# Nanobody edits against a DUF6968 domain-containing protein

Target, a DUF6968 domain-containing protein from Gammaproteobacteria: MTDIFIERRLTLQNSGEVCVRLFRPTLDDVDYRCDVHIDWPDRQQRLHVFGIDAVQALFLAMQCAHAELLASPEHGSRTLTWLGGYDFGLPLVGALTSSGHGGTYAK

Starting nanobody, numbered sequentially along the chain: QVQLQESGGGLVQAGGSLRLSCKASGITLSIALTTWYRQAPGKERELVALIAVDGSTATVDSVKGRFTISRDNVQNTVYLEMNNLKPEDTAVYYCNAVVAETLEAYWGQGTQVTVSS

Predicted structure:
């Protein structure tokens, strides 16, 4: 059997690469589980998240992966990039993010 | 300036409960992705739970059903409620916040949780 995943590759300053893989959400009891793999050149991170349905699980998984990248020493030292920048193109905020209403982005 | 202050750690016996708090100043947690991490001696830091801007939450499998993350927007505080604690939960717990607009990450100083058998 073949695992279904989506993937993002990011660049490290010294020609390394970070691979983020998000696996197809599957029903696990009453919640959907989404597995996340983050493969650094020197370490591996394995985690999973749960959502009320497959869409929420995937969305939360992308946010979790994004949090891990932004919290990494590699981001802190600005050696991790995607397409040459520090915006990694992953979700960070919920559905109504641009309005400036409470609980969302500040203006 | 921006500060994240963790509190609520301590020594507790296995099966016990603690509630950690992460109070922020200089940033608003309702517009940040806030994450609890922990680091046990000799181990890498690991993600424990997160709360997104929209209030949705995620936890890792090892603490599912035992730990709950929540946010109080009035107090500008994120909590980690830890129940049925086990010795393997012994670690320094850190609060991390990433402000969505700037993508800047901020860390607290950490609070020690020690679970004795």
């Amino acid at each position: 059997m073949t695992d279904i995943f989506i993937e993002r590759r990011l660049t490290l300053q010294n020609s390394g690469e970070v691979c983020v893989r998000l696996f197809r959400p599957t029903l696990d009891d009453v919640d959907y589980r989404c597995d996340v793999h983050i493969d650094w050149p020197d370490r591996q991170q394995r985690l999973h998240v749960f959502g009320i349905d497959a869409v929420q699980a995937l969305f939360l998984a992308m946010q979790c992966a994004h949090a891990e990248l932004l919290a990494s020493p590699e981001h802190g030292s600005r050696t991790l990039t995607w397409l040459g920048g520090y915006d990694f193109g992953l979700p960070l905020v919920g559905a109504l993010t641009s309005s400036g209403h409470g609980g969302t982005y500040a203006k | 300036q921006v500060q994240l202050q963790e509190s609520g750690g301590g020594l507790v016996q296995a099966g016990g409960s603690l509630r950690l708090s992460c109070k922020a100043s200089g940033i608003t947690l309702s517009i940040a992705l806030t994450t609890w991490y922990r680091q046990a001696p000799g181990k890498e830091r690991e993600l424990v739970a997160l709360i997104a801007v929209d209030g949705s939450t995620a936890t890792v499998d090892s603490v599912k059903g035992r730990f709950t993350i929540s946010r109080d927007n009035v107090q500008n505080t994120v909590y980690l409620e830890m129940n049925n604690l086990k010795p393997e939960d012994t670690a320094v717990y850190y609060c991390n916040a990433v402000v969505a607009e700037t993508l800047e990450a901020y860390w607290g100083q950490g609070t020690q949780v020690t679970v004795s058998s």

Every structure and binding outcome here comes from computation rather than experiment.

## Thr57 to Ile

The first variant changes the binder's Thr57 to Ile in CDR2, where threonine grazes target Leu60. I'd call this edit neutral for predicted binding, and the starting sequence remains the working design. The variant cannot be placed reliably on the target, so its contacts offer no explanation.

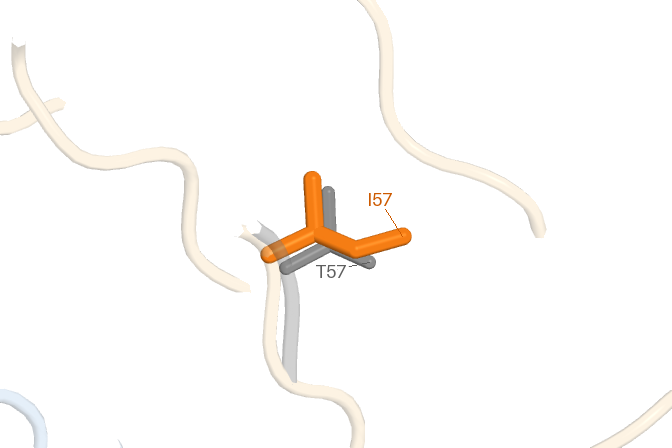
Thr57 to Ile, with the old side chain gray and the new one orange; target residues are blue in close-ups, though none is near enough to appear here. Dashes in these pictures mark polar contacts in a single prediction; a bond that most other predictions lack is treated as absent in the text.

## Val99 to Phe

In CDR3, Val99 to Phe enlarges a side chain that only brushes target Leu92. Relative to the working design, the edit seems to leave predicted complex formation about the same, and it is not kept. Phenylalanine makes the same faint contact, which suggests the ring adds little. Binder Ala58 and Leu103 gain contacts with target Leu60 and Leu70 respectively, without evident benefit.

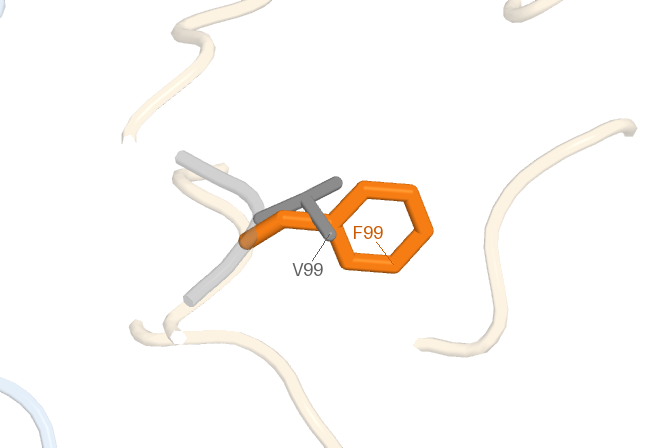
Val99 to Phe, with no target residue close enough to draw.

## Leu33 to Met and Val99 to Met

This variant pairs Leu33 to Met in CDR1 with Val99 to Met. Leu33 rests against target Ala67 and Leu92, while Val99 skims Leu92. The predicted grip on the target tightens, and both edits enter the working design.

Met33 keeps leucine's partners, and Met99 has no consistent contact. Elsewhere, binder Leu50 meets target Gln63, binder Ala58 meets target Leu60, and binder Asp54 forms a backbone-to-backbone hydrogen bond with target Val93. Flexible methionine may let CDR2 settle more closely, but neither edit can take the credit alone.

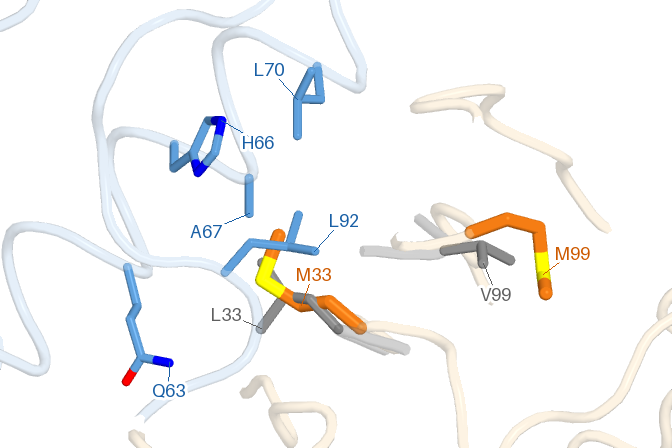
Leu33 to Met and Val99 to Met, with target Gln63, His66, Ala67, Leu70 and Leu92.

## Leu103 to Gln

Leu103 to Gln alters a CDR3 residue that lies against target Asp87 and hydrogen-bonds through its backbone to target His75. The variant is one to drop: it is predicted to bind worse. Glutamine contacts target Leu92 instead, the binder shifts, and its Asp54 loses the backbone bond to target Val93. Leucine's shape may help seat the loop.

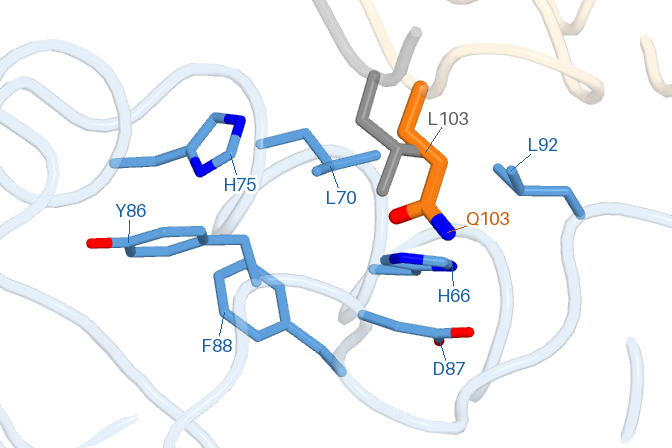
Leu103 to Gln, with target residues including Leu70, His75, Asp87 and Leu92.

## Val53 to Ser

Val53 to Ser puts a small polar residue where CDR2 leans on target Val93. By prediction, the mutant should bind less avidly than the working design, so valine stays.

Serine still touches target Val93 and adds a hydrogen bond to the Gly94 backbone. Despite some new packing elsewhere, binder Asp54 and Asp61 lose their backbone bonds to target Val93 and His48 respectively. The nonpolar valine pairing probably helps align the two chains.

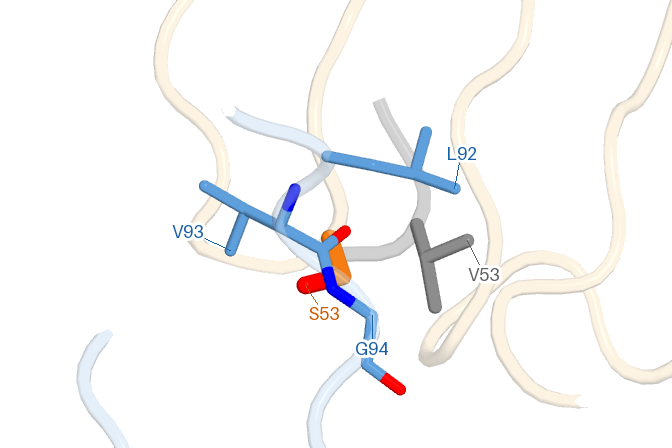
Val53 to Ser beside target Leu92, Val93 and Gly94.

## Ala100 to Val

Ala100 to Val enlarges a CDR3 residue that, in the working design, only just reaches target Leu92 and Val93. I'd call it a winner for predicted binding, and it is carried forward. Valine sits against both residues, so its extra methyl groups likely fill a small gap beside this hydrophobic loop.

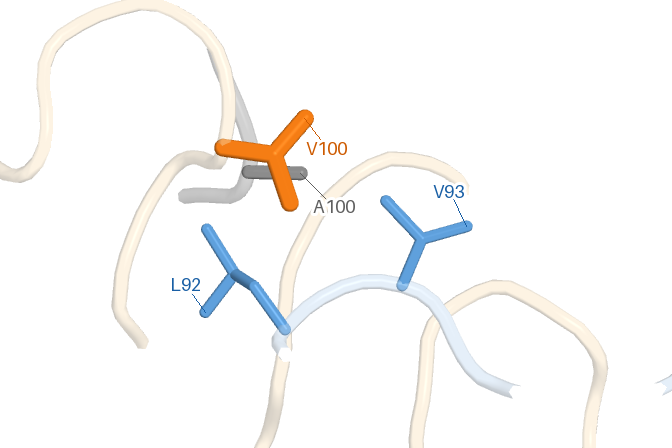
Ala100 to Val beside target Leu92 and Val93.

## Val100 to Trp

Val100 to Trp replaces the valine now nestled against target Leu92 and Val93. Relative to the working design, it seems to strongly disfavor complex formation in the model, and valine is retained.

Tryptophan touches the same partners, but binder Val53 and Asp54 both lose their backbone bonds to target Val93. The site seems to have room for more than alanine, while an indole ring may push the target loop away from CDR2.

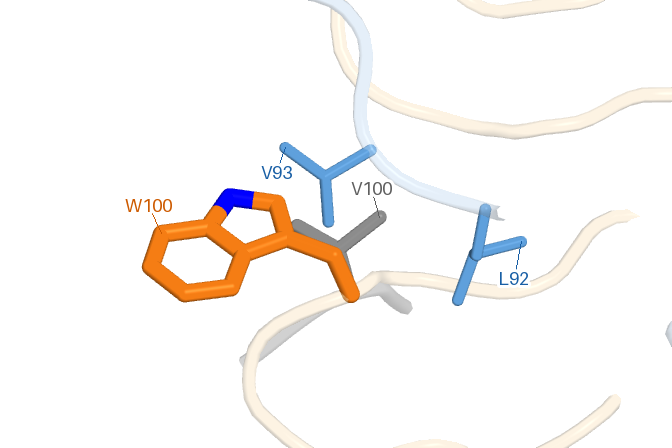
Val100 to Trp beside target Leu92 and Val93.

## Asp54 to Val and Ala105 to Met

Asp54 to Val comes with Ala105 to Met. In CDR2, Asp54 pairs with the backbone of target Val93, lies against Gly94 and Leu96, and hydrogen-bonds to the backbone of Ala95 and Leu96. In CDR3, Ala105 grazes target Leu70. The modelled grip loosens sharply, and neither edit is kept.

Val54 merely brushes target Gly94. Met105 reaches target Leu70 and Ala71, but the binder shifts and its Tyr37 leaves target Glu68. Losing aspartate's hydrogen bonds is a plausible cause, though the methionine may contribute.

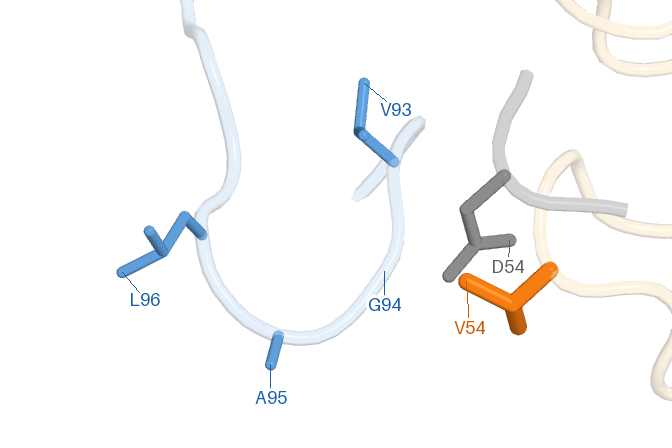
Asp54 to Val, with target Val93, Gly94, Ala95 and Leu96.

## Thr57 to Tyr

Thr57 to Tyr places an aromatic ring where the binder lightly touches target Leu60. This one is a drop, with much weaker binding predicted. Tyrosine makes the same marginal contact and nothing else is gained or lost, so the contacts do not explain the result.

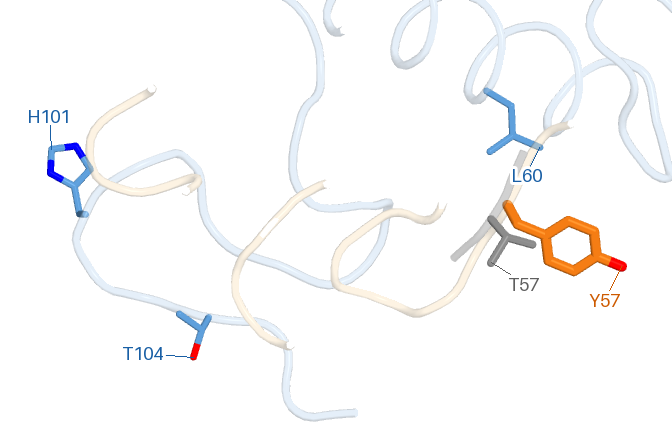
Thr57 to Tyr, with target Leu60, His101 and Thr104.

## Ser56 to Thr and Leu103 to Arg

This variant combines Ser56 to Thr with Leu103 to Arg. Ser56, in CDR2, skims target Gln63, Gly94, Gly102 and Gly103, while binder Leu103 contacts target His75 and Asp87. The mutant is expected to bind less avidly than the working design and is set aside.

Thr56 grazes target Leu60. Arg103 keeps the bond to target His75, contacts Leu70 and Leu92, and forms a salt bridge with Asp87. Binder Asp61 trades its backbone pairing with target His48 for another hydrogen bond to that residue. The salt bridge may not repay the cost of shedding water, although the two edits cannot be separated.

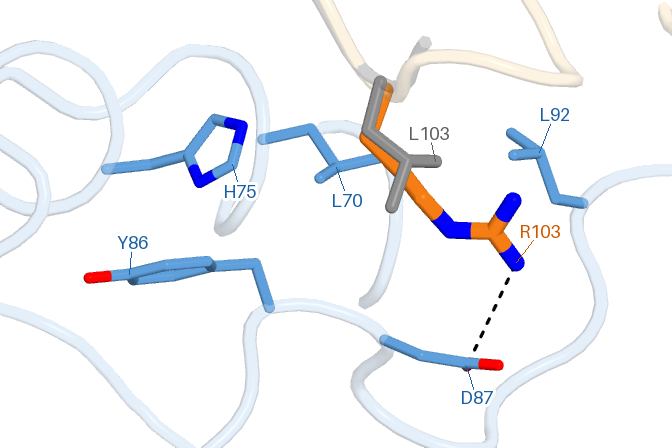
Leu103 to Arg, with target Leu70, His75, Tyr86, Asp87 and Leu92.

## Thr59 to Ala

Thr59 to Ala trims a CDR2 residue in light contact with the target strand at His48, Val49 and Phe50. I'd call it a heavy loser for predicted binding, so threonine stays.

Alanine makes no lasting contact. Binder Asp61 again swaps its backbone pairing with target His48 for another hydrogen bond, and binder Asp54 loses its bond to target Ala95. A branched side chain may help hold this stretch against the strand.

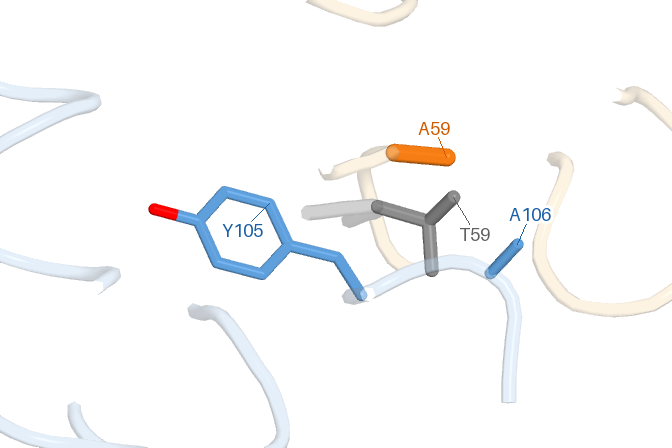
Thr59 to Ala, with target Tyr105 and Ala106.

## Thr57 to Ile, alongside Met33, Met99 and Val100

Thr57 to Ile returns on the current working design, where threonine still grazes target Leu60. The edit seems to favor predicted complex formation, and it is adopted.

Isoleucine also only grazes target Leu60, leaving the gain unexplained by its contacts. Unlike tyrosine, it keeps threonine's branching near the backbone, which may suit the loop. Its earlier neutral result suggests that the benefit depends on the surrounding sequence.

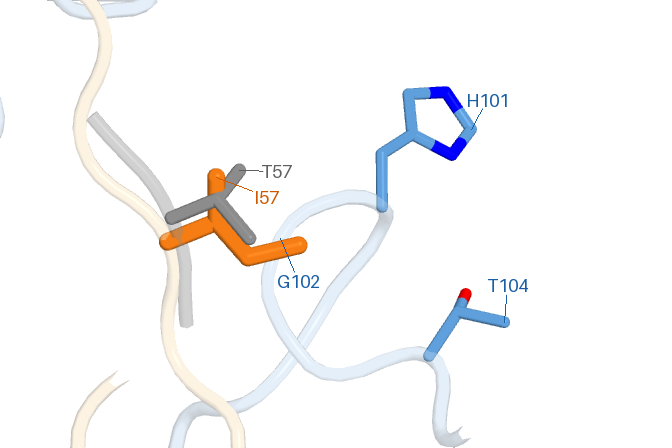
Thr57 to Ile, with target His101, Gly102 and Thr104.

## Asp54 to Trp and Ala58 to Phe

Asp54 to Trp and Ala58 to Phe bring two aromatic residues into CDR2. Asp54 bonds to the target loop from Val93 to Leu96, and binder Ala58 rests on target Leu60. The computed grip loosens greatly, and the working design stands. No dependable binding arrangement emerges; lost hydrogen bonds, crowding or both could be responsible.

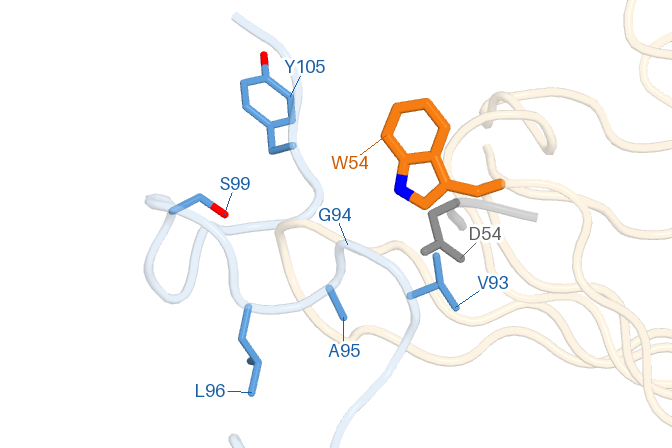
Asp54 to Trp, with target residues including Val93, Gly94, Ala95 and Leu96.

## Met33 to Trp and Asp54 to Met

Met33 to Trp changes the residue lying against target Ala67 and Leu92, while Asp54 to Met changes the one bonded to target Val93, Ala95 and Leu96. The variant is a drop, predicted to bind far worse. Its placement is too uncertain to assign contacts. Methionine cannot reproduce a carboxylate's hydrogen bonds and tryptophan may be too bulky, so either edit could matter.

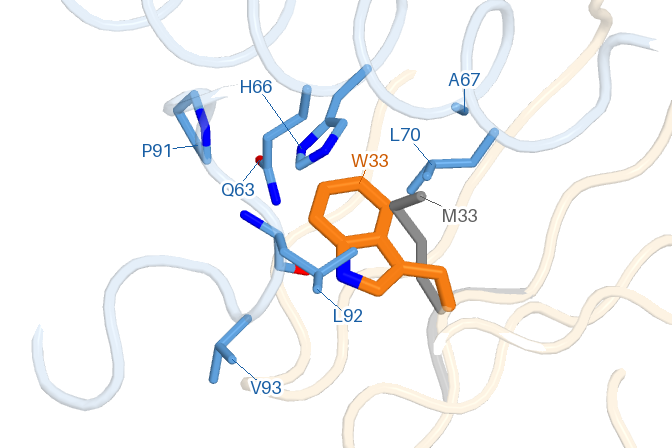
Met33 to Trp, laid onto the earlier design's pose, with target residues including Gln63, Ala67, Leu70 and Leu92.

## Leu103 to His

Leu103 to His puts a polar ring on the residue whose backbone bonds to target His75. In the model, this mutant should bind far less avidly than the working design, so leucine remains.

Histidine makes only glancing contacts with target His66, Leu70, His75, Asp87 and Leu92. The binder shifts, and despite new packing elsewhere, its Asp54 loses hydrogen bonds to target Val93 and Ala95. As with glutamine, a change in CDR3 appears to unsettle CDR2.

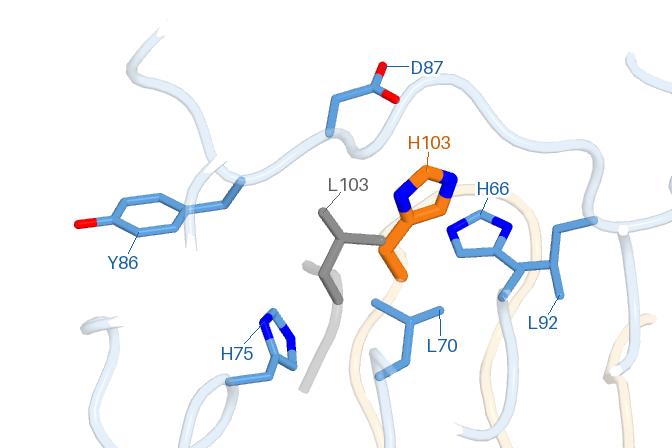
Leu103 to His, with target His66, Leu70, His75, Tyr86, Asp87 and Leu92.

## Ile57 to Tyr and Glu104 to Trp

Ile57 to Tyr is paired with Glu104 to Trp. Ile57 brushes target Leu60, and Glu104 in CDR3 forms a salt bridge with target Arg78. I'd call the pair a loser for predicted binding by a wide margin, and neither edit is kept.

The model finds no trustworthy placement. Tryptophan cannot form the salt bridge, but Tyr57 is already unfavorable on its own, so the loss need not come from position 104.

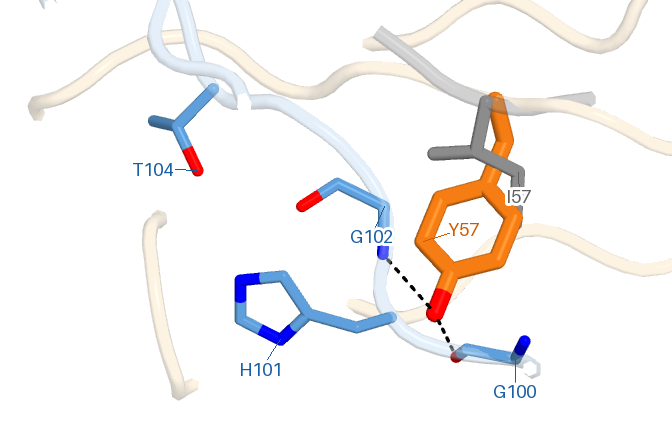
Ile57 to Tyr, with target Gly100, His101, Gly102 and Thr104.

## Ala58 to Gly and Leu103 to Met

Ala58 to Gly removes the methyl group beside target Leu60, and Leu103 to Met changes the residue bonded to target His75. Relative to the working design, the pair seems to strongly disfavor predicted complex formation and is discarded. The new contacts cannot be read with confidence. Both edits add flexibility, which might leave the loops less ready to bind.

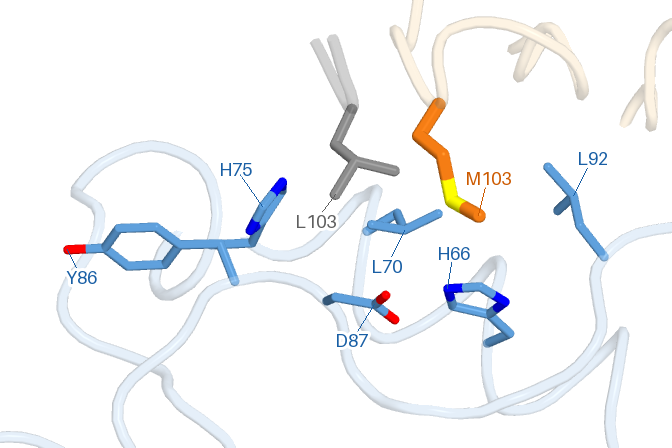
Leu103 to Met, with target residues including Leu70, His75, Asp87 and Leu92.

## Thr59 to Ile

Thr59 to Ile alters a residue whose backbone now pairs with that of target Phe50. The predicted grip neither tightens nor loosens appreciably, and threonine stays. Isoleucine lightly touches target His48, Val49 and Phe50 without that bond. Taken with the alanine result, this suggests that branched bulk matters more here than the hydroxyl.

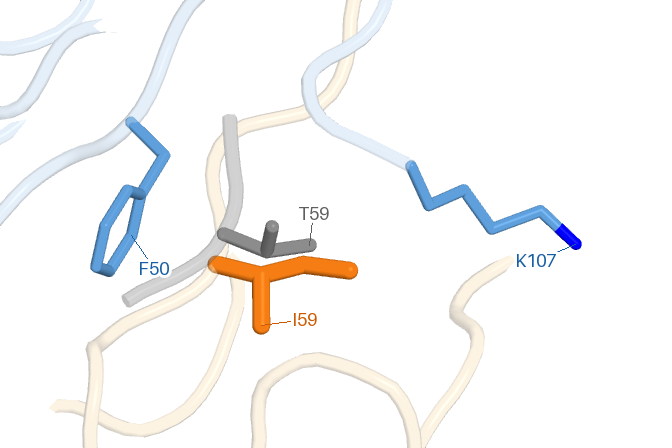
Thr59 to Ile, with target Phe50 and Lys107.

## Ser56 to Pro

Ser56 to Pro changes a CDR2 residue that now skims target Gln63, Gly94 and Ala95. The variant is a drop, with far weaker binding expected.

Proline grazes target Gln56 and Leu60. Binder Val53 and Asp54 lose their backbone bonds to target Val93, and Asp54 also loses its bond to target Leu96. Proline restricts the backbone and lacks an amide hydrogen, so it probably distorts this part of CDR2.

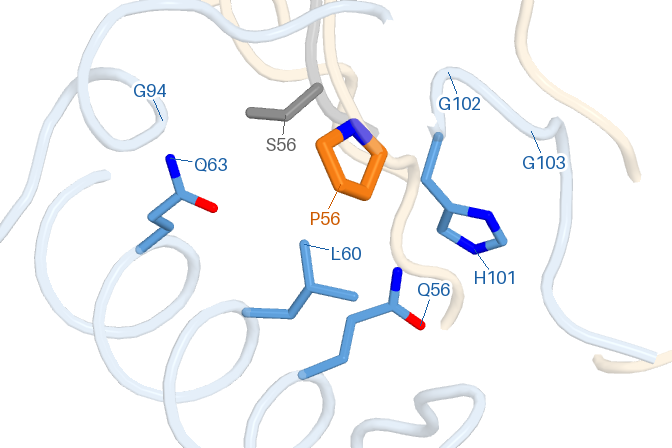
Ser56 to Pro, with target residues including Gln56, Leu60, Gln63 and Gly94.

## The final design

The best design carries Leu33 to Met, Thr57 to Ile, Val99 to Met and Ala100 to Val. It is predicted to bind far better than the start, with moderate confidence in the modelled interface.

Final sequence: QVQLQESGGGLVQAGGSLRLSCKASGITLSIAMTTWYRQAPGKERELVALIAVDGSIATVDSVKGRFTISRDNVQNTVYLEMNNLKPEDTAVYYCNAVMVETLEAYWGQGTQVTVSS

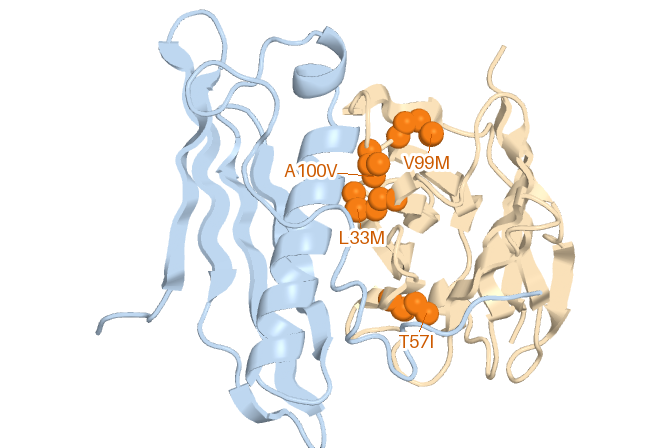
The final complex, with the target pale blue, the binder pale orange and the side chains that differ from the start as orange spheres.

## What this target wants from a binder

The predictions favor moderately sized nonpolar side chains around target Leu92 and Val93, supplied by binder Met33, Val53 and Val100. Beside them, binder Asp54 hydrogen-bonds to the backbone of the same target loop. Many unfavorable variants disturb these bonds, even through edits in another CDR. Met33 and Met99 are supported only as a pair.

Against the target's helical residues, the model places binder Tyr37, Leu47, Leu50, Ala58, Val98 and Trp107, a largely hydrophobic set that includes framework positions. Binder Thr59 and Asp61 pair with a target strand through their backbones. Salt bridges join binder Lys64 to target Asp28 and Asp31, and binder Glu104 to target Arg78, though no variant isolates their value.

On the binder, the predictions also favor leucine at 103, isoleucine at 57 once the other edits are present, and a branched residue such as threonine or isoleucine at 59. They disfavor Ser53, Pro56, Tyr57, Ala59, Trp100, and glutamine or histidine at 103. Every variant replacing Asp54 fares far worse, although each carries a second edit. Overall, they favor modest nonpolar edits that preserve the backbone hydrogen bonds over new contacts made at those bonds' expense.